# Fitting an antibody to a DUF1871 protein

Aromatic rings and charged side chains lie close together on this largely helical site of a DUF1871 domain-containing protein from Paenibacillus. A binder must cover the rings without stranding the charges away from water or a partner. Every structure and outcome here is a model's prediction, untested by experiment.

Target: MDKNLNEIKEIINEWNPIKIEPLLDDEYTVEVQLINDYLQKHEDITFSDLGEKINDIFDNKFKGYFIKTEESFYIAKKILKTK

Starting antibody Fv: VH: QVQLQESGPGLVKPSETLSLTCTVSGGSDVNGNYIWGWIRQPPGKGLEWIGSIYNIGRTKYNPSLKSRVTISVDTSKNQFSLKMNSMTAADTAVYYCARLGNLPGSSSDSESDPDDHYWGQGTLVTVSS VL: QSALTQPPSVSGAPGQRVAISCTGSSAFTDDDLFVHWYQQLPRTAPKLLIYGDDDRPSGVPDRFSGSQSGTSASLVITGLQPEDEADYFCQSLVLSLTGKVFGTGTKVTVL

Predicted complex (target, then binder):
Amino acid sequence: MDKNLNEIKEIINEWNPIKIEPLLDDEYTVEVQLINDYLQKHEDITFSDLGEKINDIFDNKFKGYFIKTEESFYIAKKILKTK
Amino acid sequence: QVQLQESGPGLVKPSETLSLTCTVSGGSDVNGNYIWGWIRQPPGKGLEWIGSIYNIGRTKYNPSLKSRVTISVDTSKNQFSLKMNSMTAADTAVYYCARLGNLPGSSSDSESDPDDHYWGQGTLVTVSS
Amino acid sequence: QSALTQPPSVSGAPGQRVAISCTGSSAFTDDDLFVHWYQQLPRTAPKLLIYGDDDRPSGVPDRFSGSQSGTSASLVITGLQPEDEADYFCQSLVLSLTGKVFGTGTKVTVL
Repeated sequence: MDKNLNEIKEIINEWNPIKIEPLLDDEYTVEVQLINDYLQKHEDITFSDLGEKINDIFDNKFKGYFIKTEESFYIAKKILKTK
Repeated sequence: QVQLQESGPGLVKPSETLSLTCTVSGGSDVNGNYIWGWIRQPPGKGLEWIGSIYNIGRTKYNPSLKSRVTISVDTSKNQFSLKMNSMTAADTAVYYCARLGNLPGSSSDSESDPDDHYWGQGTLVTVSS
Repeated sequence: QSALTQPPSVSGAPGQRVAISCTGSSAFTDDDLFVHWYQQLPRTAPKLLIYGDDDRPSGVPDRFSGSQSGTSASLVITGLQPEDEADYFCQSLVLSLTGKVFGTGTKVTVL
């Protein structure tokens, strides 16, 4: 796994926004890949823009179970710190 | 410009239920991609977040208050409301409604600006016999 | 008590620098707060002063700055002005508590 991708995976798994228990290591693989792909296409992204994208990704995958909140801004900021 | 105004009783008896309403005006839709919240401040003390409601009616509450708080939306009146059961003297405070920024994840219509906050002027609620 | 502790008061003369700390309890992660700062003038609603640790909303003077390291955040006011006399609150998301927590508040006095 790409080193950057693995760092994103660890942050998303620790966040576990759906509260899955037990959480499998690969549960959010698609979401992590989508986040990484978005980062590769967007230089100088703000945590605000990335946070919006994260919420959109999770809302699309987990409709009815995921609540869009400002937590994604915090998660985006953590992800951007690893770059 | 966006304005928020709290309305409701200023005096509540112990054990009764507080009901407050926040009316949103100035072009914002309460059902828009925003974070709507209630915050309170006892006289001479600090701020306490009560809870927030999001555009699909989903809520998050302060764990210490969760058992007696309900936040809801009335889209037809462009309002959101706070209901708090079992009031005591410790609940005497100024109650603020607020828009606490944009809801992240609006793909089409929002400038995603987390600093776009608006607060009502606050309303004092006194709990007394 | 509160998960975010601030000094009760700080003071300075006009033109001086003051700093306000905001320190998270063990309920926060070792590395991160995500902190907003609010200014509250007497008898008014709080006003957002700094968001996301260090970003200033439009209209906030650049003499206000924020920073964060670990479980601590700081608001710095340089060139202190009489109109800066107010209460200042930090506020952070607390994922482990699934909510928001305000700091205990700091009164800034301009001498």

Numbering runs sequentially along each chain. Antibody residues are labelled heavy or light, and all others belong to the target. Each mutant is built on and compared with the working design, the best so far.

## Heavy L103R, light D32E and light G52N

Problem: Heavy Leu103 rests against Lys68, light Asp32 touches Tyr74 and pairs with Lys81, and light Gly52 hydrogen-bonds to Lys77 through its backbone. What do longer side chains do?

Solution: The mutant is expected to be a stronger binder and becomes the working design. In a shifted pose, light Glu32 forms salt bridges with Lys77 and Lys81, light Asn52 meets Phe47 and Phe73, and heavy Arg103 has no consistent partner. Extra reach may help, but no single edit can be credited.

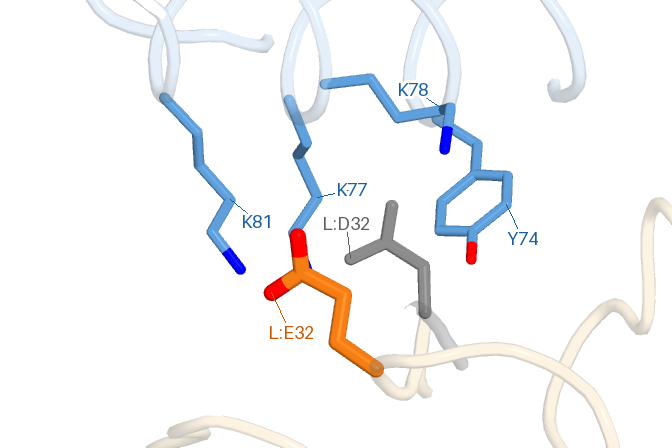
Light D32E, with the old side chain gray, the new one orange, and target Tyr74, Lys77, Lys78 and Lys81 blue. These views use one predicted model apiece and draw its polar contacts as dashes; the text goes by what most predictions agree on, which may be fewer bonds.

## Heavy R103D and light L95K

Problem: Heavy Arg103 lacks a lasting contact, while light Leu95 lies against Glu71 and Tyr74. How does rearranging charge affect the design?

Solution: The predicted effect is neutral, and the working design stays. Heavy Asp103 touches Phe73 but sits near the like-charged Glu52, and light Lys95 loses contact. New contacts, light Asp31 with Lys81 and light Leu97 with Tyr74, may compensate.

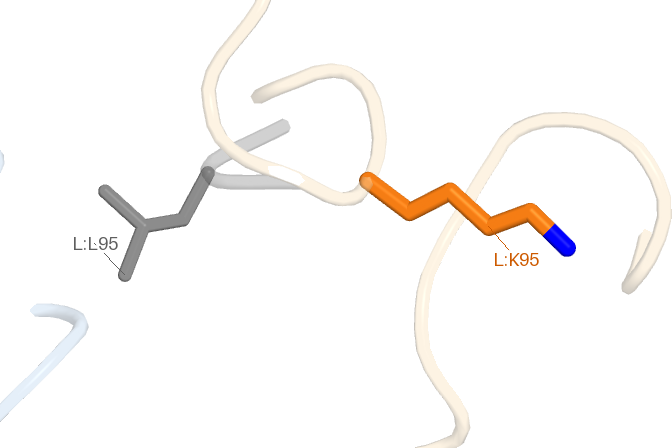
Light L95K, with the old binder laid onto the new pose.

## Heavy N55G and light N52G

Problem: Heavy Asn55 contacts Ile67, and light Asn52 contacts Phe47 and Phe73. What happens without these side chains?

Solution: The mutant is a poorer predicted binder. Neither glycine keeps a contact, so lost packing or looser loops may be responsible, at either position.

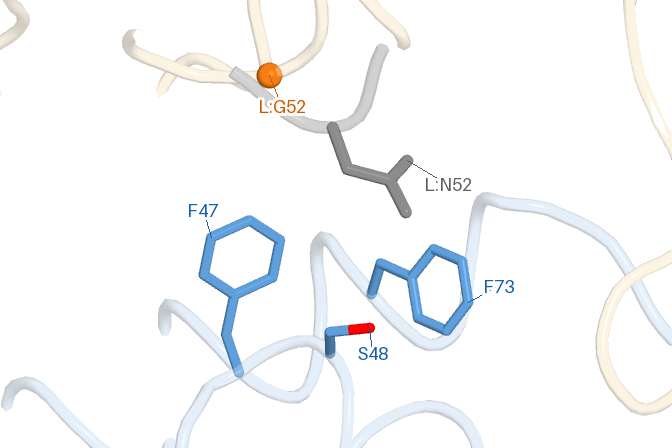
Light N52G beside Phe47, Ser48 and Phe73.

## Light L33N

Problem: Light Leu33, in CDR-L1, hydrogen-bonds to Lys77 through its backbone. Does its side chain matter?

Solution: By the model, this mutant is far less likely to bind, and it finds no reliable pose. Asparagine offers the same backbone, so the hydrophobic leucine probably helps shape the loop.

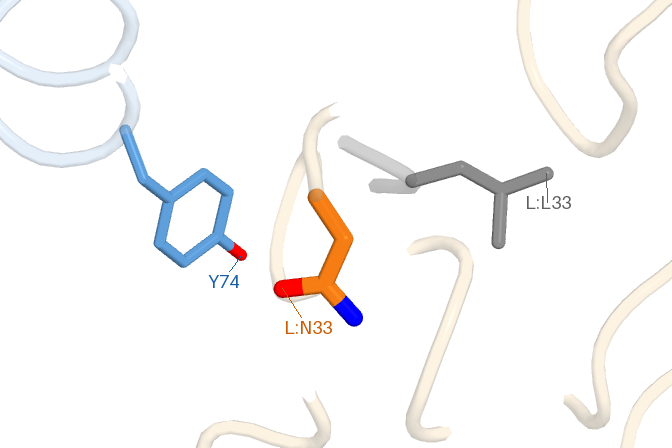
Light L33N near Tyr74, laid onto the earlier design's pose.

## Light F34I

Problem: Light Phe34, also in CDR-L1, presses against Phe47, Glu70, Phe73 and Tyr74. How does a branched aliphatic side chain compare?

Solution: The predicted effect is positive, and the edit is kept. Light Ile34 retains all three aromatic partners, trades Glu70 for Lys77 and adds a backbone hydrogen bond to Tyr74, which light Ser92 now also bonds. The more compact side chain may let the surfaces settle together.

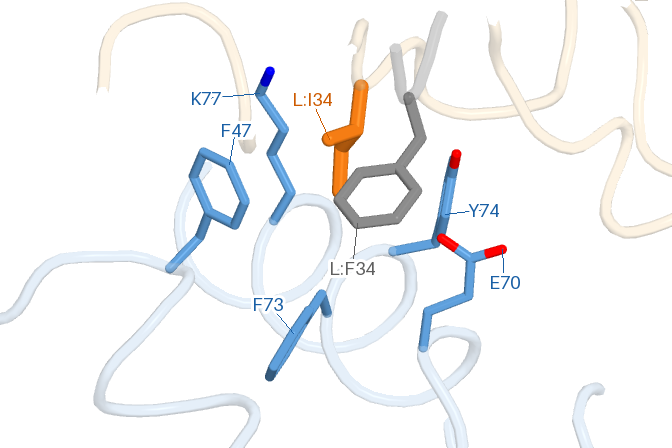
Light F34I among Phe47, Glu70, Phe73, Tyr74 and Lys77.

## Light E32D

Problem: Light Glu32 lies along Lys77, Lys78 and Lys81, forming a salt bridge with the last. What if the acid is one carbon shorter?

Solution: A weaker binder is expected. Light Asp32 only grazes Tyr74 and Lys78, and the salt bridge disappears. The charge is unchanged, so reach is the likely difference.

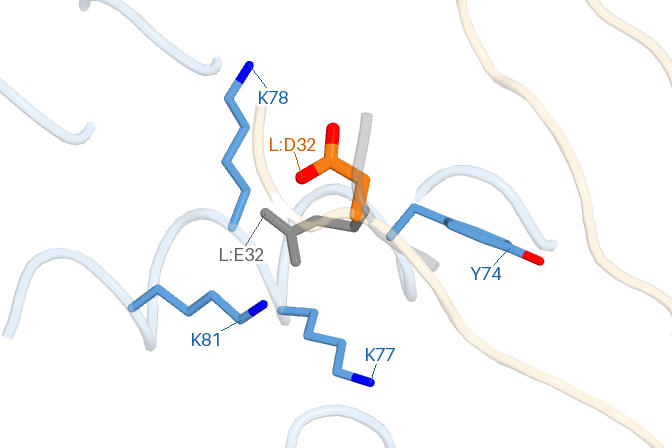
Light E32D with Tyr74, Lys77, Lys78 and Lys81.

## Light L95Y

Problem: Light Leu95, in CDR-L3, now contacts Glu71 and Ile75. How does a ring fare here?

Solution: The predicted effect is negative. Light Tyr95 meets Trp15 instead of those partners, perhaps because its rigid ring cannot fit where leucine sits.

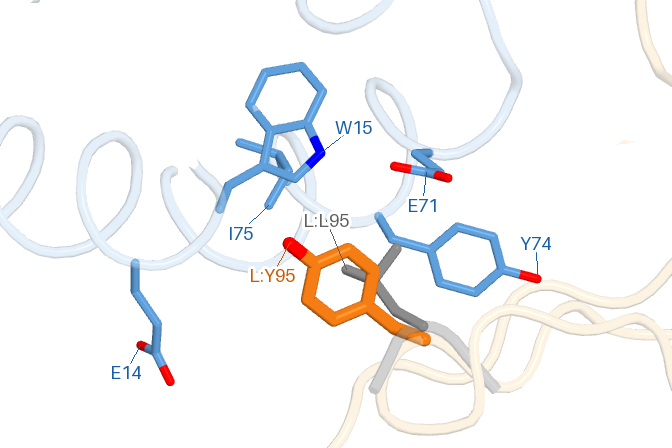
Light L95Y near Trp15, Glu71, Tyr74 and Ile75.

## Light I34A

Problem: Light Ile34 touches Phe47, Phe73, Tyr74 and Lys77. What follows from trimming it to a methyl group?

Solution: The mutant is expected to be a much weaker binder, and the model cannot place it with confidence. Alanine probably leaves the aromatic patch unfilled.

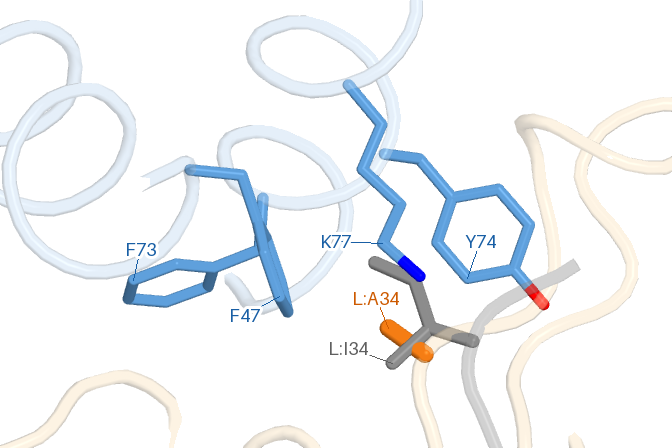
Light I34A with Phe47, Phe73, Tyr74 and Lys77.

## Light V94I

Problem: Light Val94, in CDR-L3, has no regular contact with the target. Does an extra carbon register?

Solution: This is a better predicted binder and becomes the working design. Light Ile94 makes no contact either, while light Asn52 loses a hydrogen bond to Ser48 and light Leu93 leaves Glu71. The contacts do not explain the gain.

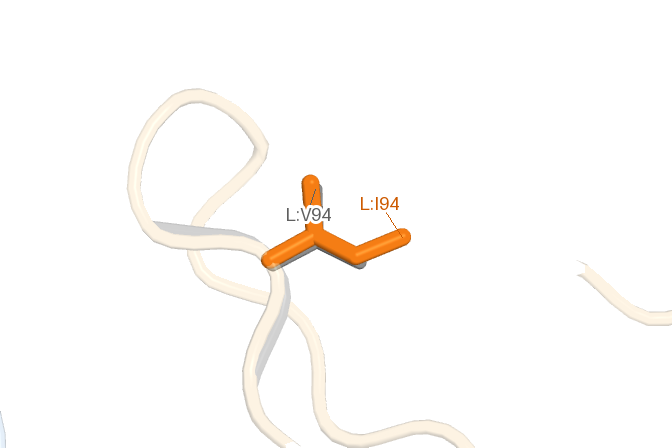
Light V94I, with no target residue close enough to draw.

## Light I34V

Problem: Light Ile34 spans Phe47, Phe73, Tyr74 and Lys77. How does valine, one carbon smaller, compare?

Solution: The model finds it less likely to bind. Light Val34 keeps Phe47 and Tyr74 but misses Phe73 and Lys77, and new hydrogen bonds from the light chain to Ser48 do not make up the loss. Isoleucine seems to strike a balance between phenylalanine and the smaller residues.

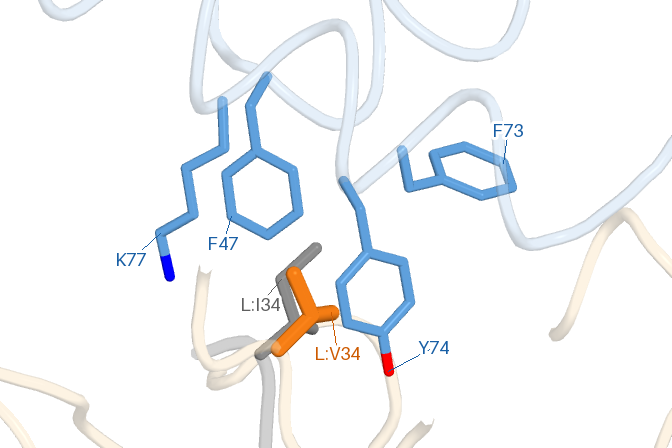
Light I34V beside Phe47, Phe73, Tyr74 and Lys77.

## Heavy N102S and light F28Y

Problem: Heavy Asn102 hydrogen-bonds to the backbone of Lys68, while light Phe28 has no target partner. What does placing a hydroxyl at each position do?

Solution: The pair gives a poorer predicted binder. Neither new residue holds a contact, and light Asp53 leaves Phe47. Either edit could be responsible.

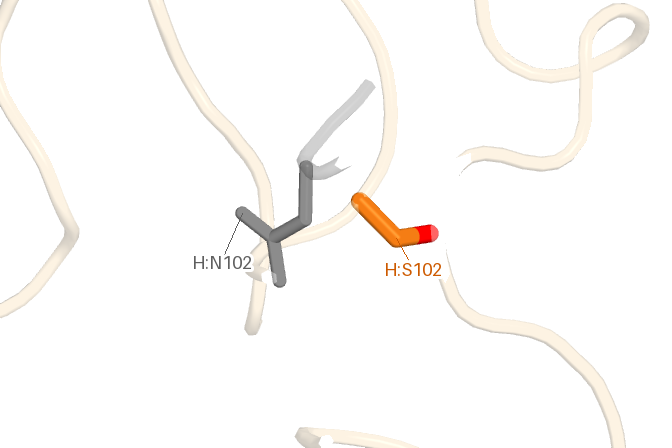
Heavy N102S, with the old binder laid onto the new pose.

## Heavy N102S

Problem: What happens when heavy Asn102, bonded to the Lys68 backbone, becomes serine on its own?

Solution: Predicted binding is essentially unchanged, and the edit is not adopted. The lost hydrogen bond appears dispensable, which points to light F28Y as the previous mutant's liability.

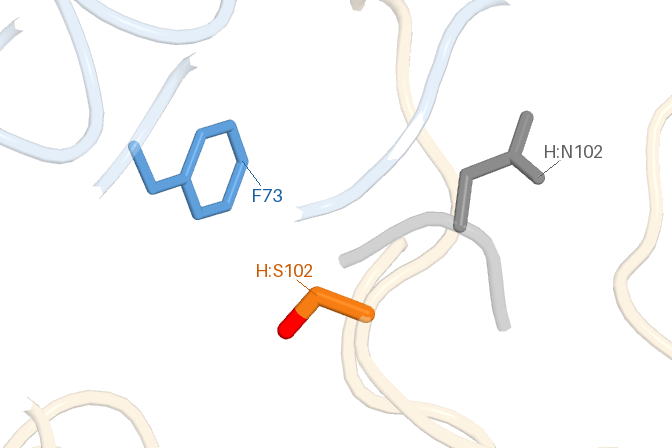
Heavy N102S near Phe73, with the old binder laid onto the new pose.

## Heavy R103N, heavy S108D and light L95R

Problem: Heavy Arg103 now touches Lys68 and Phe73, heavy Ser108 has no partner, and light Leu95 contacts Glu71 and Ile75. How do these edits combine?

Solution: Together they have a negative predicted effect. Heavy Asn103 keeps only Phe73, and neither heavy Asp108 nor light Arg95 engages the target. Lost packing may contribute, although the earlier mutant at heavy 103 and light 95 holds level.

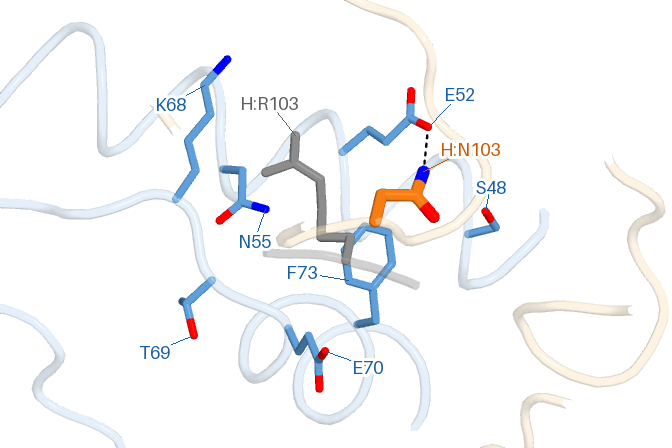
Heavy R103N near Glu52, Lys68, Thr69 and Phe73.

## Heavy Y34H and heavy G101P

Problem: Neither heavy Tyr34 in CDR-H1 nor heavy Gly101 in CDR-H3 holds a target contact. What do histidine and proline change?

Solution: The mutant is more likely to bind, by the model, and both edits enter the working design. Neither new residue engages the target, but heavy Ser106 gains Glu52 and light Leu93 regains Glu71. Proline may steady CDR-H3, though its effect cannot be separated from histidine's.

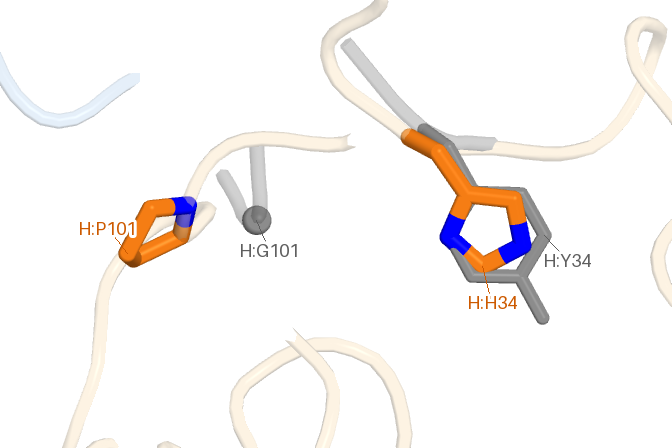
Heavy G101P and Y34H, with the old binder laid onto the new pose.

## Light D30W

Problem: Light Asp30 makes a backbone hydrogen bond to Lys78. How does a large ring behave here?

Solution: It is expected to make a weaker binder. Light Trp30 has no partner, light Leu93 leaves Glu71 and light Leu95 leaves Ile75. A small acid probably suits this lysine-rich edge better.

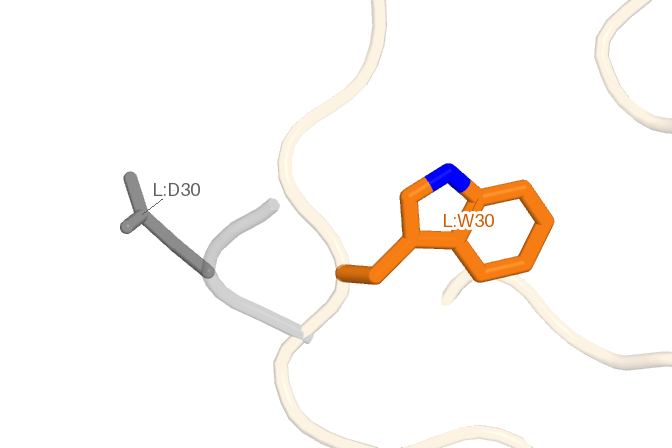
Light D30W, with the old binder laid onto the new pose.

## Heavy S106N, heavy S107P and light S92F

Problem: Heavy Ser106 touches Glu52, heavy Ser107 brushes Asp49, and light Ser92 hydrogen-bonds to Tyr74. What does replacing these serines do?

Solution: The predicted effect is strongly negative. Heavy Asn106 gains a hydrogen bond to Glu52, but heavy Pro107 and light Phe92 make no contact, and light Ile34 loses Lys77 and its bond to Tyr74. Disruption around Tyr74 is a plausible cause, though no edit is isolated.

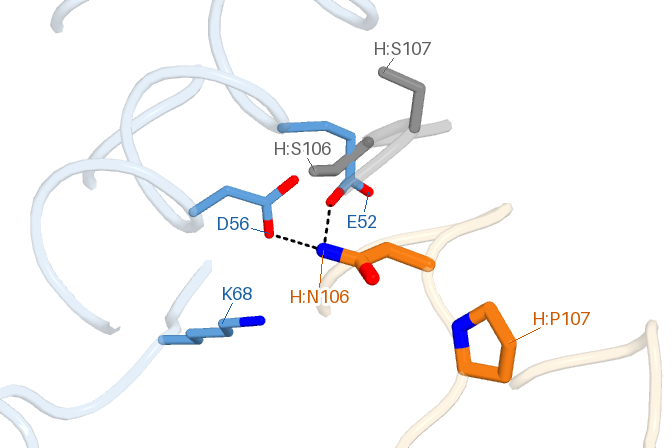
Heavy S106N and S107P near Glu52, Asp56 and Lys68.

## Light F28Y

Problem: Light Phe28, in CDR-L1, has no steady target partner. What does adding a hydroxyl do by itself?

Solution: The result is a far poorer predicted binder. Light Tyr28 also stays off the target, and heavy Ser106 loses Glu52, which hardly explains so large a drop. The hydroxyl may disturb packing beneath the loop.

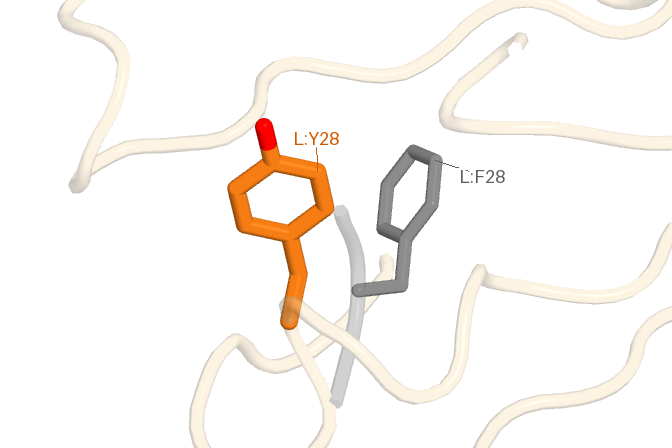
Light F28Y, with no target residue close enough to draw.

## The final design

The best design carries heavy Y34H, G101P and L103R with light D32E, F34I, G52N and V94I. It has a confidently modelled interface and is expected to be a much stronger binder than the starting antibody.

Final sequence: VH: QVQLQESGPGLVKPSETLSLTCTVSGGSDVNGNHIWGWIRQPPGKGLEWIGSIYNIGRTKYNPSLKSRVTISVDTSKNQFSLKMNSMTAADTAVYYCARLPNRPGSSSDSESDPDDHYWGQGTLVTVSS VL: QSALTQPPSVSGAPGQRVAISCTGSSAFTDDELIVHWYQQLPRTAPKLLIYNDDDRPSGVPDRFSGSQSGTSASLVITGLQPEDEADYFCQSLILSLTGKVFGTGTKVTVL

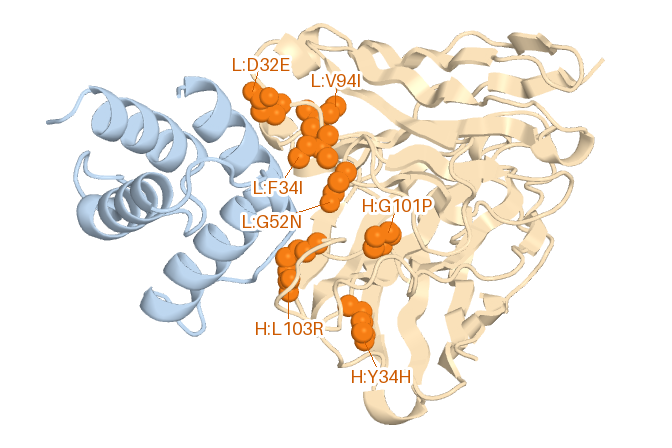
The final complex, with the target pale blue, the binder pale orange and side chains that differ from the start as orange spheres.

## What this target wants

The predictions favor a medium-sized hydrophobic side chain, best supplied by light Ile34, against Phe47, Phe73 and Tyr74. Beside it, they favor an acid long enough to reach Lys81, as light Glu32 does. Backbone hydrogen bonds from CDR-L1 engage Tyr74, Lys77 and Lys78.

Around this core, light Ser92 hydrogen-bonds to Tyr74, light Leu93 and Leu95 cover Glu71, Tyr74 and Ile75, and light Asp53 and Lys100 pair with Lys77 and Glu70. Heavy Arg103 ends up paired with Glu52, although its own contribution is unresolved.

Apparent supporting positions matter too: the model favors light Phe28, Leu33 and Ile94, and heavy His34 with Pro101. It disfavors shrinking light Ile34 or Glu32, placing large rings at light 30 or 95, and adding polarity at light 28 or 33.